# Reading a nanobody interface with S23 ribosomal protein

The target was the bacterial S23 ribosomal protein, possibly a single domain of it.

Target sequence: MEKIRNFRDLEIWKLGKSIVVDVYRATKGFPKEEIYGLVSQMRRAAVSIPSNIAEGFNRKHNAEYRQFLYVALGSCAELETHVEIAHDLAFVMVAQRDELLERLDHESKMLRNLIKRL

Starting nanobody, numbered sequentially along the chain: QVQLVESGGGLVQPGGSLRLSCAASGFTFSRFYMSWVRQAPGEGFEWVSSIFGSGVKVDGDSAKGRFTTSRDDAKNTLYLQMSNLQPEDTGVYYCATKTSPRRSNGEYSWGQGTQVTVSS

In silico complex, binder last:
């Protein structure tokens, strides 16, 4: 069985990147007063997911890899909270909220499973 | 009440193809990701693939290159196109979804499964 040699081949990275794109699209229409508030926080949390996966993948030791994956997992939970708040404030539509939460749930499950195998 | 009914299983020779279907009802199909899961004889459950309402797919190792998951939201139906089937693909194939409130302890709903047997 051949090893994955590039983090770009990881399904968790691909899904994480898709979450980033959707967060940027969803936050584009937020009120201007949120640029340094919820917009900034949501985009930072979203980018952290695939970034930490990539960083951990490139580390030599599984202990380091696992640490980065835990950061990515924490960012998933943070972003879930932001998405719920954004919906409660009527900044995102229910369809956008549902799709983001579905992807974050699946991403979190995949991260936990990978952490267990390391 | 969520209902998932798998069909399309059967006996095929190695190298053959099958298309599985999962008819869904009792929930707003387009809002939830759908998954295929399989269980080989005497083995645990193995996640095969998932597809989101948007059409975005995530494939497990067993699905890459051979299996294609799709959905038809107008028909509330999930599909698994399987190609180049091998004896190790033998098992019961289930569709699954989680429609509980979005909480960490939400439960998955499962269909009854459809049998796929790959043998000479």
């Amino acid at each position: 069985m051949e090893k994955i040699r590039n983090f770009r081949d990881l399904e968790i990275w691909k899904l994480g990147k898709s979450i980033v794109v959707d967060v940027y699209r969803a936050t584009k229409g937020f009120p201007k007063e949120e640029i340094y508030g919820l917009v900034s926080q949501m985009r930072r949390a979203a980018v952290s997911i695939p970034s930490n996966i990539a960083e951990g993948f490139n580390r030599k030791h599984n202990a380091e890899y696992r640490q980065f994956l835990y950061v990515a997992l924490g960012s998933c939970a943070e972003l879930e909270t932001h998405v719920e708040i954004a919906h409660d404030l009527a900044f995102v539509m229910v369809a956008q909220r549902d799709e983001l939460l579905e992807r974050l749930d699946h991403e979190s499950k995949m991260l936990r499973n990978l952490i267990k195998r390391l | 009440q969520v209902q998932l009914v798998e069909s399309g299983g059967g006996l095929v020779q190695p190298g053959g193809s099958l298309r599985l279907s999962c008819a869904a009802s009792g929930f707003t199909f387009s809002r939830f990701y759908m998954s295929w899961v399989r269980q080989a004889p005497g083995e645990g459950f193995e996640w095969v693939s998932s597809i989101f309402g948007s059409g975005v797919k995530v494939d497990g190792d067993s699905a890459k290159g051979r299996f294609t998951t799709s959905r038809d939201d107008a028909k509330n139906t999930l599909y698994l196109q399987m190609s180049n089937l091998q004896p190790e693909d033998t098992g019961v194939y289930y569709c699954a979804t989680k429609t509980s409130p979005r909480r960490s302890n939400g439960e998955y709903s499962w269909g009854q499964g459809t049998q796929v047997t790959v043998s000479s």

All structures and changes in binding described here came from computation, and none was measured.

## CDR1 and CDR2 along the target's charged helix

The first mutant changed the binder from Y to D at position 33, S to G at 54, K to R at 98 and Y to N at 108. It was far inferior by the score to the starting design, which remained the reference, the best design so far. In the reference, binder Y33 lay against target E102 and H106 and hydrogen-bonded to target D105, which also formed a salt bridge with binder K98. The mutant could not be placed reliably. An aspartate beside acidic residues may have been repelled, though no replacement was tested alone.

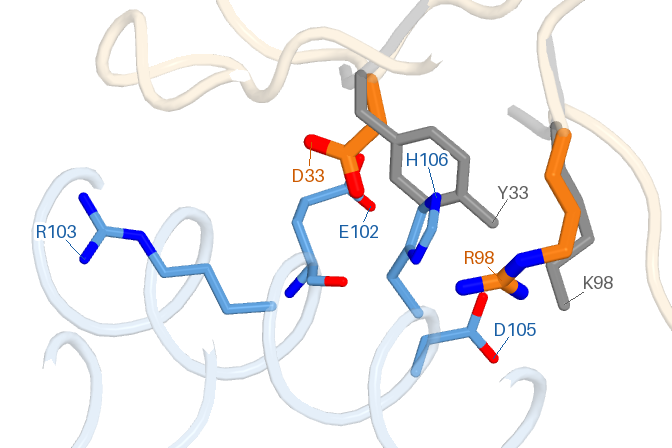
Y to D at position 33 and K to R at 98, laid onto the reference pose, with old side chains gray, new ones orange and target E102, R103, D105 and H106 blue. In every panel, a dashed line is a polar contact in that particular model; a bond that most other predictions lack is treated as absent in the text.

Next came Y to L at position 33 and V to F at 56, and predicted affinity was much lower. Leucine lacks tyrosine's hydrogen-bonding hydroxyl, while phenylalanine added bulk where binder V56 had touched target R103. Without a dependable model of the complex, the cause stayed open.

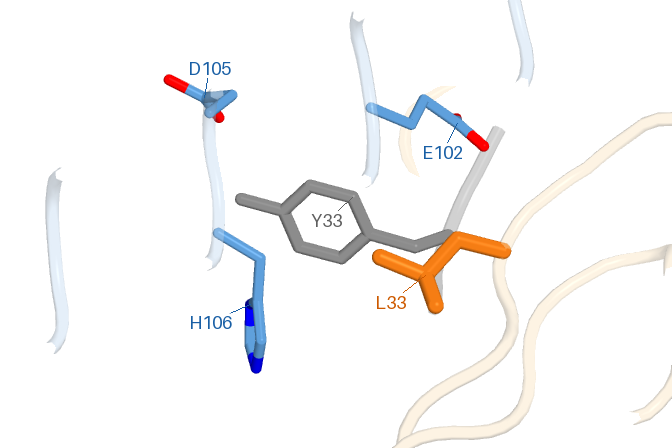
Y to L at position 33, beside target E102, D105 and H106.

Pairing Y to L at position 33 with S to D at 54 was also expected to hurt badly. Binder S54 had hydrogen-bonded to target E99 and R103, so an aspartate there could be repelled by the first and attracted by the second. No trustworthy binding geometry emerged to show which prevailed.

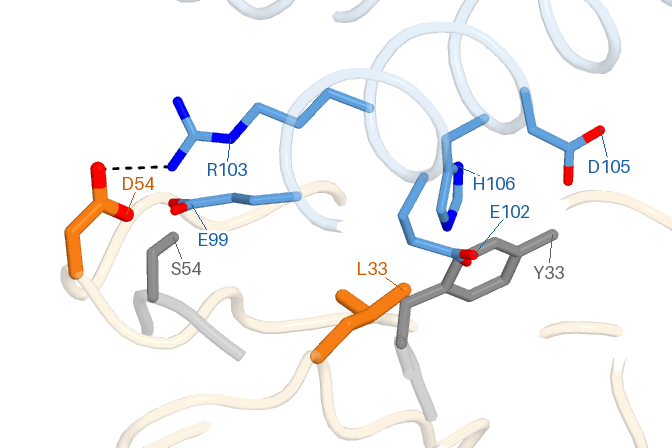
Y to L at position 33 and S to D at 54, with target E99, E102, R103, D105 and H106.

A mutant with R to E at position 31, G to K at 53, S to E at 54 and V to I at 56 was predicted to bind far more weakly. Its placement was uncertain, but charge offered a plausible reason. Binder R31 had formed a salt bridge with target D98, and the new glutamates would bring negative charge toward target D98 and E99.

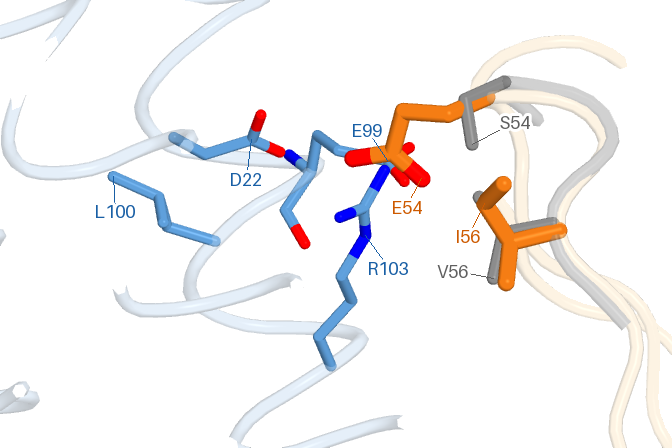
S to E at position 54 and V to I at 56, laid onto the reference pose near target D22, E99, L100 and R103.

## CDR3 and the rim of the interface

Replacing F with E at position 32 and Y with F at 108 gave a much lower predicted affinity. Binder F32 had only grazed target E102, as binder Y108 had target D105 and K109. Such light contacts explained little, and the mutant found no convincing orientation, although another acid near target E102 may have been unwelcome.

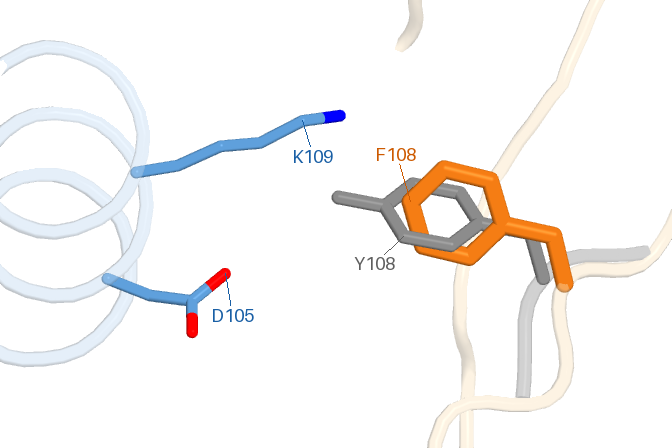
Y to F at position 108, laid onto the reference pose beside target D105 and K109.

The combination of Y to K at position 33, V to L at 56, D to T at 59 and R to A at 102 was far inferior by the score. Binder R102 had formed salt bridges with target D98 and E102, despite lying near the positive target R97. Alanine could not keep those bridges, and the ring at binder position 33 was gone too, but the modelled complex was too uncertain to assign blame.

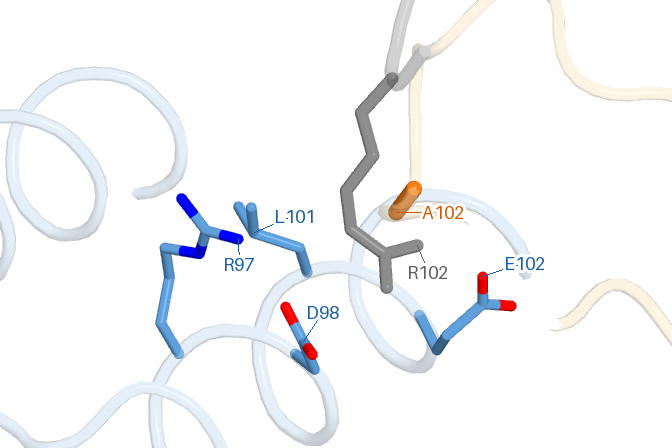
R to A at position 102, with target R97, D98, L101 and E102.

## The loops across the target's helices

With V to F at position 56 and D to T at 59, the nanobody was predicted to bind more tightly, and this mutant became the reference. Binder V56 had touched only target R103, whereas the larger ring also reached target L15 and S18, plausibly burying more nonpolar surface. Binder D59 had scarcely met target E11; threonine made a backbone hydrogen bond to it and removed a nearby negative charge. Elsewhere, binder W47 took over from binder V58 against target M110. Either replacement could have supplied the gain.

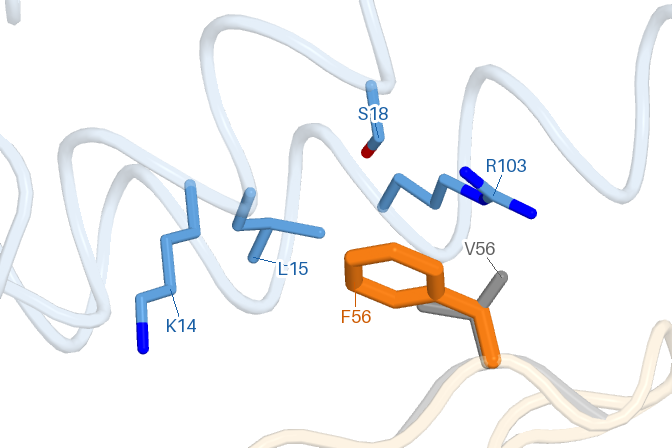
V to F at position 56, with target K14, L15, S18 and R103.

The next mutant added F to H at position 32, Y to L at 33, S to D at 54 and R to G at 102. Its predicted affinity was higher, and all four replacements were carried forward. Binder L33 still rested on target E102 and H106, though without tyrosine's hydrogen bonds, and binder D54 formed a salt bridge with target R103. Binder G102 made a backbone hydrogen bond to target E102 and removed a positive charge near target R97. Binder H32 made no lasting contact.

Further away, binder D61 gained a salt bridge with target R117, while binder R31 lost its bridge with target D98. The same replacements at 33 and 54 had fared very poorly in the starting design, so their effect apparently depended on the surrounding sequence.

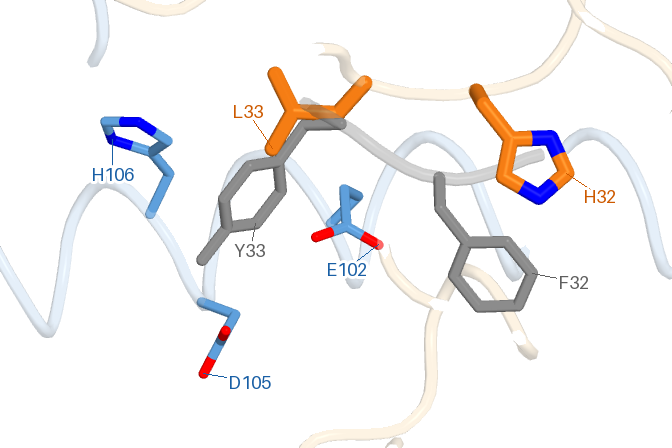
Y to L at position 33 and F to H at 32, with target E102, D105 and H106.

## Around target H106

Changing L to M at position 33, F to Y at 52, F to L at 56 and V to M at 58 was expected to hurt greatly. Binder M58 reached more of the target, including E11 and M110, but binder M33 lost target H106 and binder L56 kept only target L15. Binder Y52 hydrogen-bonded to target H106 instead of lying against it, and binder S50 lost its hold on that histidine.

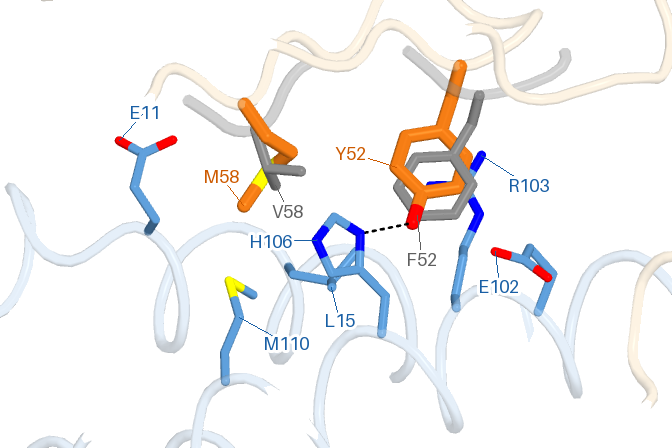
F to Y at position 52 and V to M at 58, with target E11, L15, E102, R103, H106 and M110.

A mutant with just F to Y at position 52 and Y to F at 108 was likewise far inferior by the score. Again binder Y52 gave up packing against target E102 and H106 and hydrogen-bonded to the histidine, while binder S50 lost contact with it. The repetition suggested that the added hydroxyl disrupted a snug arrangement: a new hydrogen bond can cost more than it brings. However, binder position 108 also lost a hydrogen bond to target K109, so the tyrosine's effect was not isolated.

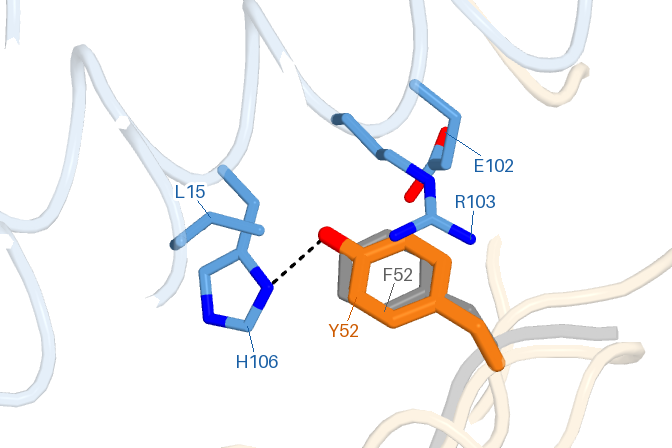
F to Y at position 52, among target L15, E102, R103 and H106.

## The outer parts of CDR2 and CDR3

The replacements G to P at position 53, S to I at 100, G to A at 106 and Y to I at 108 were together superior by the score and gave the new reference. None of the new residues touched the target consistently, and binder Y108's hydrogen bond to target K109 disappeared, so contacts did not explain the gain. Replacing flexible glycines may have steadied the loops. The result also hinted that position 52 had been the previous mutant's main problem.

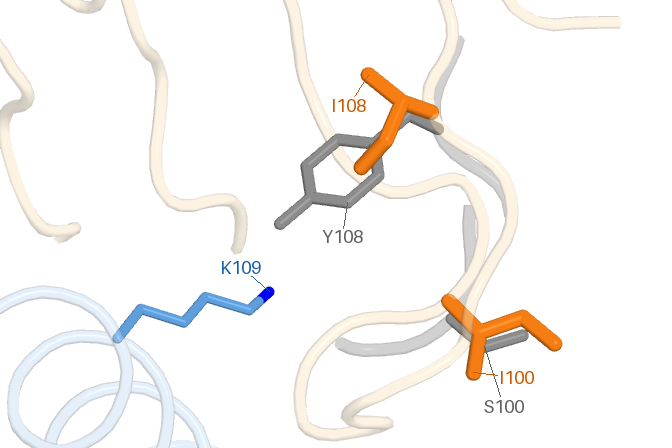
Y to I at position 108 and S to I at 100, with target K109.

## CDR2 between target E11 and R103

Reverting F to V at position 56 and T to D at 59 lowered predicted affinity. Valine kept target R103 but lost target K14, L15 and S18, and binder L33 slipped off target H106. Binder D59 retained the backbone hydrogen bond to target E11, so that bond did not require threonine. Lost ring packing was a likely cause, though the restored charge may have contributed.

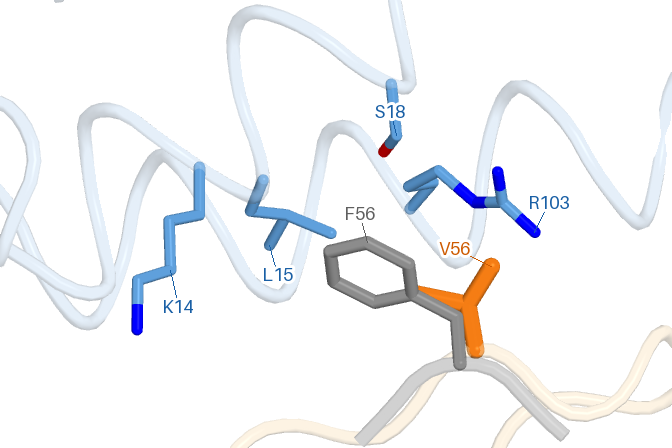
F to V at position 56, with target K14, L15, S18 and R103.

The mutant with D to S at position 54 and T to D at 59 was also predicted to bind more weakly. Binder S54 hydrogen-bonded to target E99 and R103 in place of the salt bridge, and binder D61 lost its bridge with target R117. Charge pairing seemed preferable in this background, although position 59 again confounded the comparison.

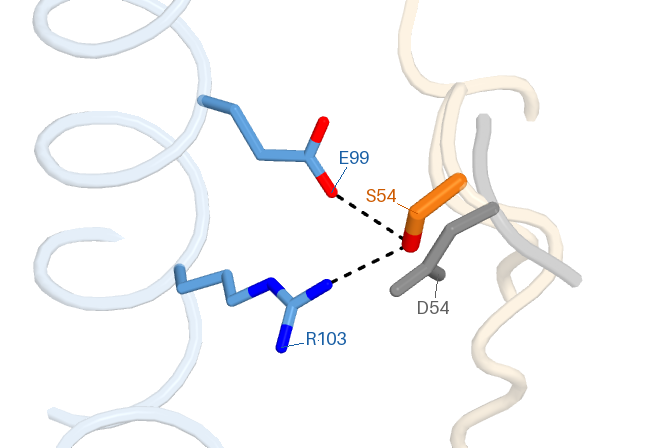
D to S at position 54, beside target E99 and R103.

## The centre of the interface and its polar neighbours

Introducing L to Y at position 33 and F to Y at 52 left predicted affinity far lower. Both old side chains had pressed against target E102 and H106, and the mutant had no reliable bound arrangement. Two tyrosines may have crowded this shared patch. Since the starting design had accommodated binder Y33, suspicion again fell on binder Y52.

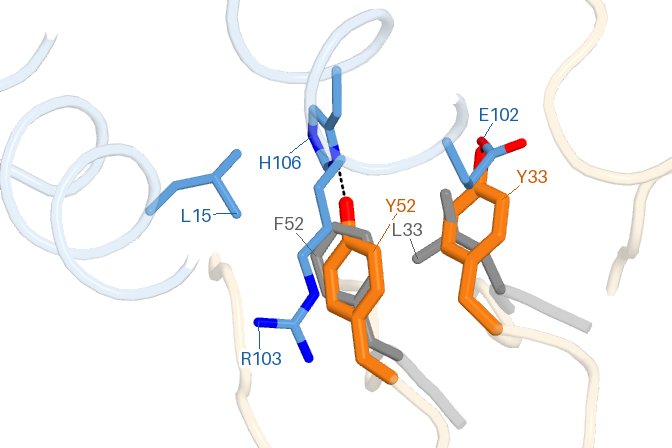
F to Y at position 52 and L to Y at 33, with target L15, E102, R103 and H106.

Another mutant carried F to L at position 52, K to R at 57, T to I at 59 and G to M at 102, and was far inferior by the score. Binder F52 had spanned target L15, E102, R103 and H106, a surface that leucine might cover less well than a flat ring. With four replacements and no credible placement, that remained an inference.

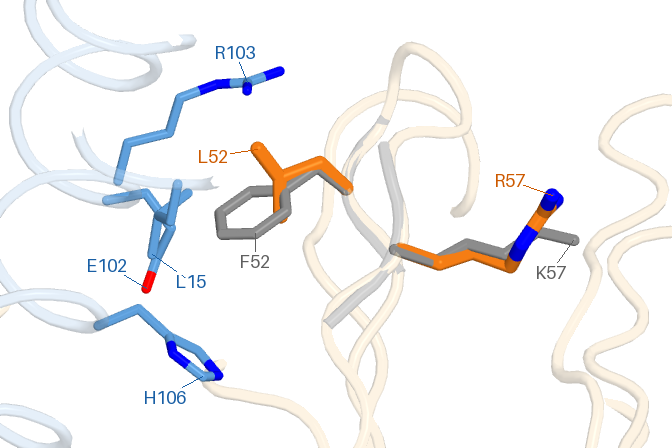
F to L at position 52 and K to R at 57, laid onto the reference pose near target L15, E102, R103 and H106.

Together, L to G at position 33, D to S at 54, F to V at 56 and T to D at 59 were expected to hurt, though less severely. Binder G33 lost the packing on target E102 and H106, binder S54 traded the salt bridge for hydrogen bonds, and binder V56 fell short of target K14 and L15. Smaller side chains seemed to leave a thinner interface.

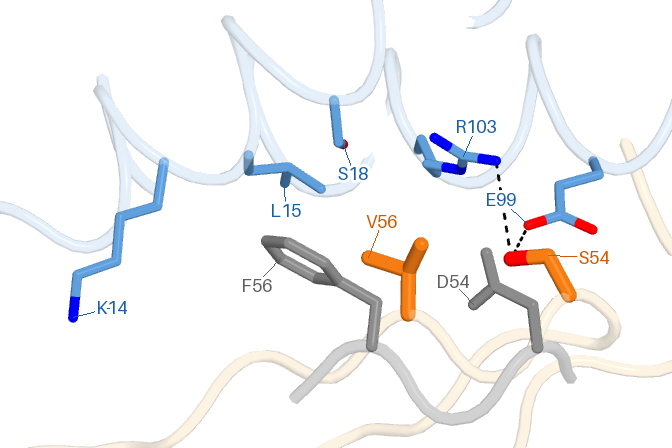
F to V at position 56 and D to S at 54, with target K14, L15, S18, E99 and R103.

Making S to N at position 50, F to L at 56, K to R at 98 and G to S at 102 led to much weaker predicted binding. Binder S50 had hydrogen-bonded to target H106, and binder K98 had formed salt bridges with target E102 and D105. Bulkier replacements may have fitted poorly despite similar chemistry, but the complex was too ill-defined to tell.

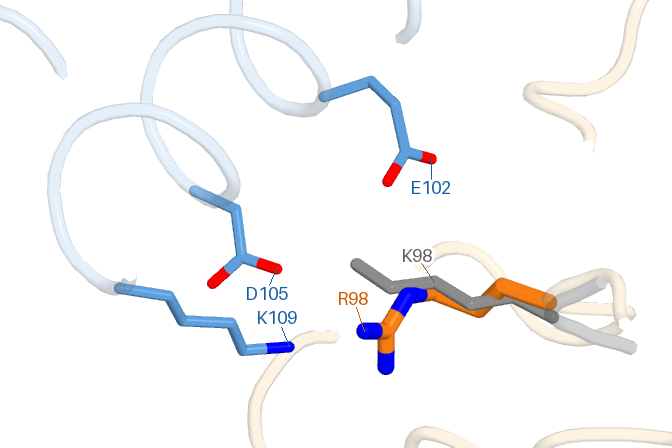
K to R at position 98, laid onto the reference pose beside target E102, D105 and K109.

The mutant with S to T at position 50, D to E at 54, T to R at 59 and S to N at 104 had a far lower predicted affinity. Binder T50 kept its contacts with target H106 and binder N104 touched target D105, but the longer binder E54 lost target R103. Binder R59 formed a salt bridge with target E11 while binder K64 lost its own, and the arginine sat near the positive target K14. The new bridge therefore looked like an exchange that brought added repulsion.

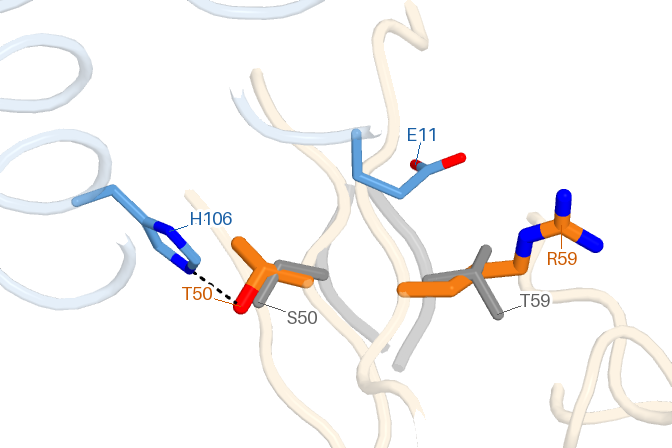
S to T at position 50 and T to R at 59, with target E11 and H106.

## The interface as a whole

The best design was the reference established by the replacements at positions 53, 100, 106 and 108, and it was far superior to the start by the score. Its accumulated new residues were H32, L33, P53, D54, F56, T59, I100, G102, A106 and I108.

Final sequence: QVQLVESGGGLVQPGGSLRLSCAASGFTFSRHLMSWVRQAPGEGFEWVSSIFPDGFKVTGDSAKGRFTTSRDDAKNTLYLQMSNLQPEDTGVYYCATKTIPGRSNAEISWGQGTQVTVSS

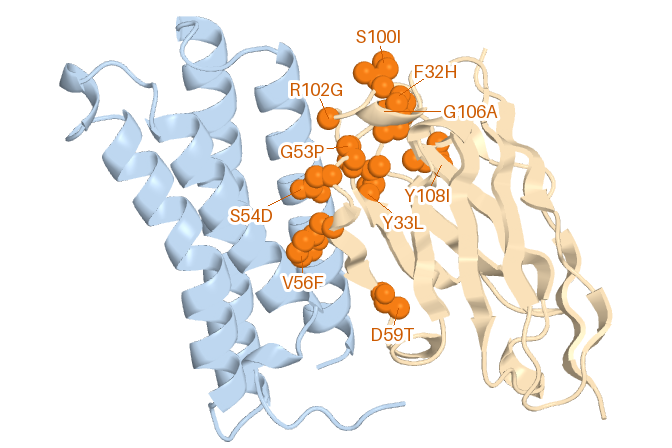
The whole final complex, with the target pale blue, the binder pale orange and side chains that differ from the start shown as orange spheres.

The predictions favored a binder that covered target L15, H106 and M110 with nonpolar side chains. Binder F52 lay at the centre, supported by L33, W47 and V58, while an aromatic ring at binder position 56 extended toward target K14 and S18. A small hydroxyl side chain at binder position 50 supplied the hydrogen bond to target H106.

Around that core, they favored matched charges: a short acid at binder 54 for target R103, binder D61 for target R117, binder K64 for target E11, and binder K98 for target E102 and D105. The best combination also had neutral threonine at binder 59 and glycine at binder 102.

They disfavored mutants with tyrosine or leucine at binder 52, smaller side chains at 56, acids at 31 to 33 near the target's acidic stretch, or glutamate at 54. Because replacements always came in groups, these preferences are best treated as dependent on their neighbours and checked again in each new background.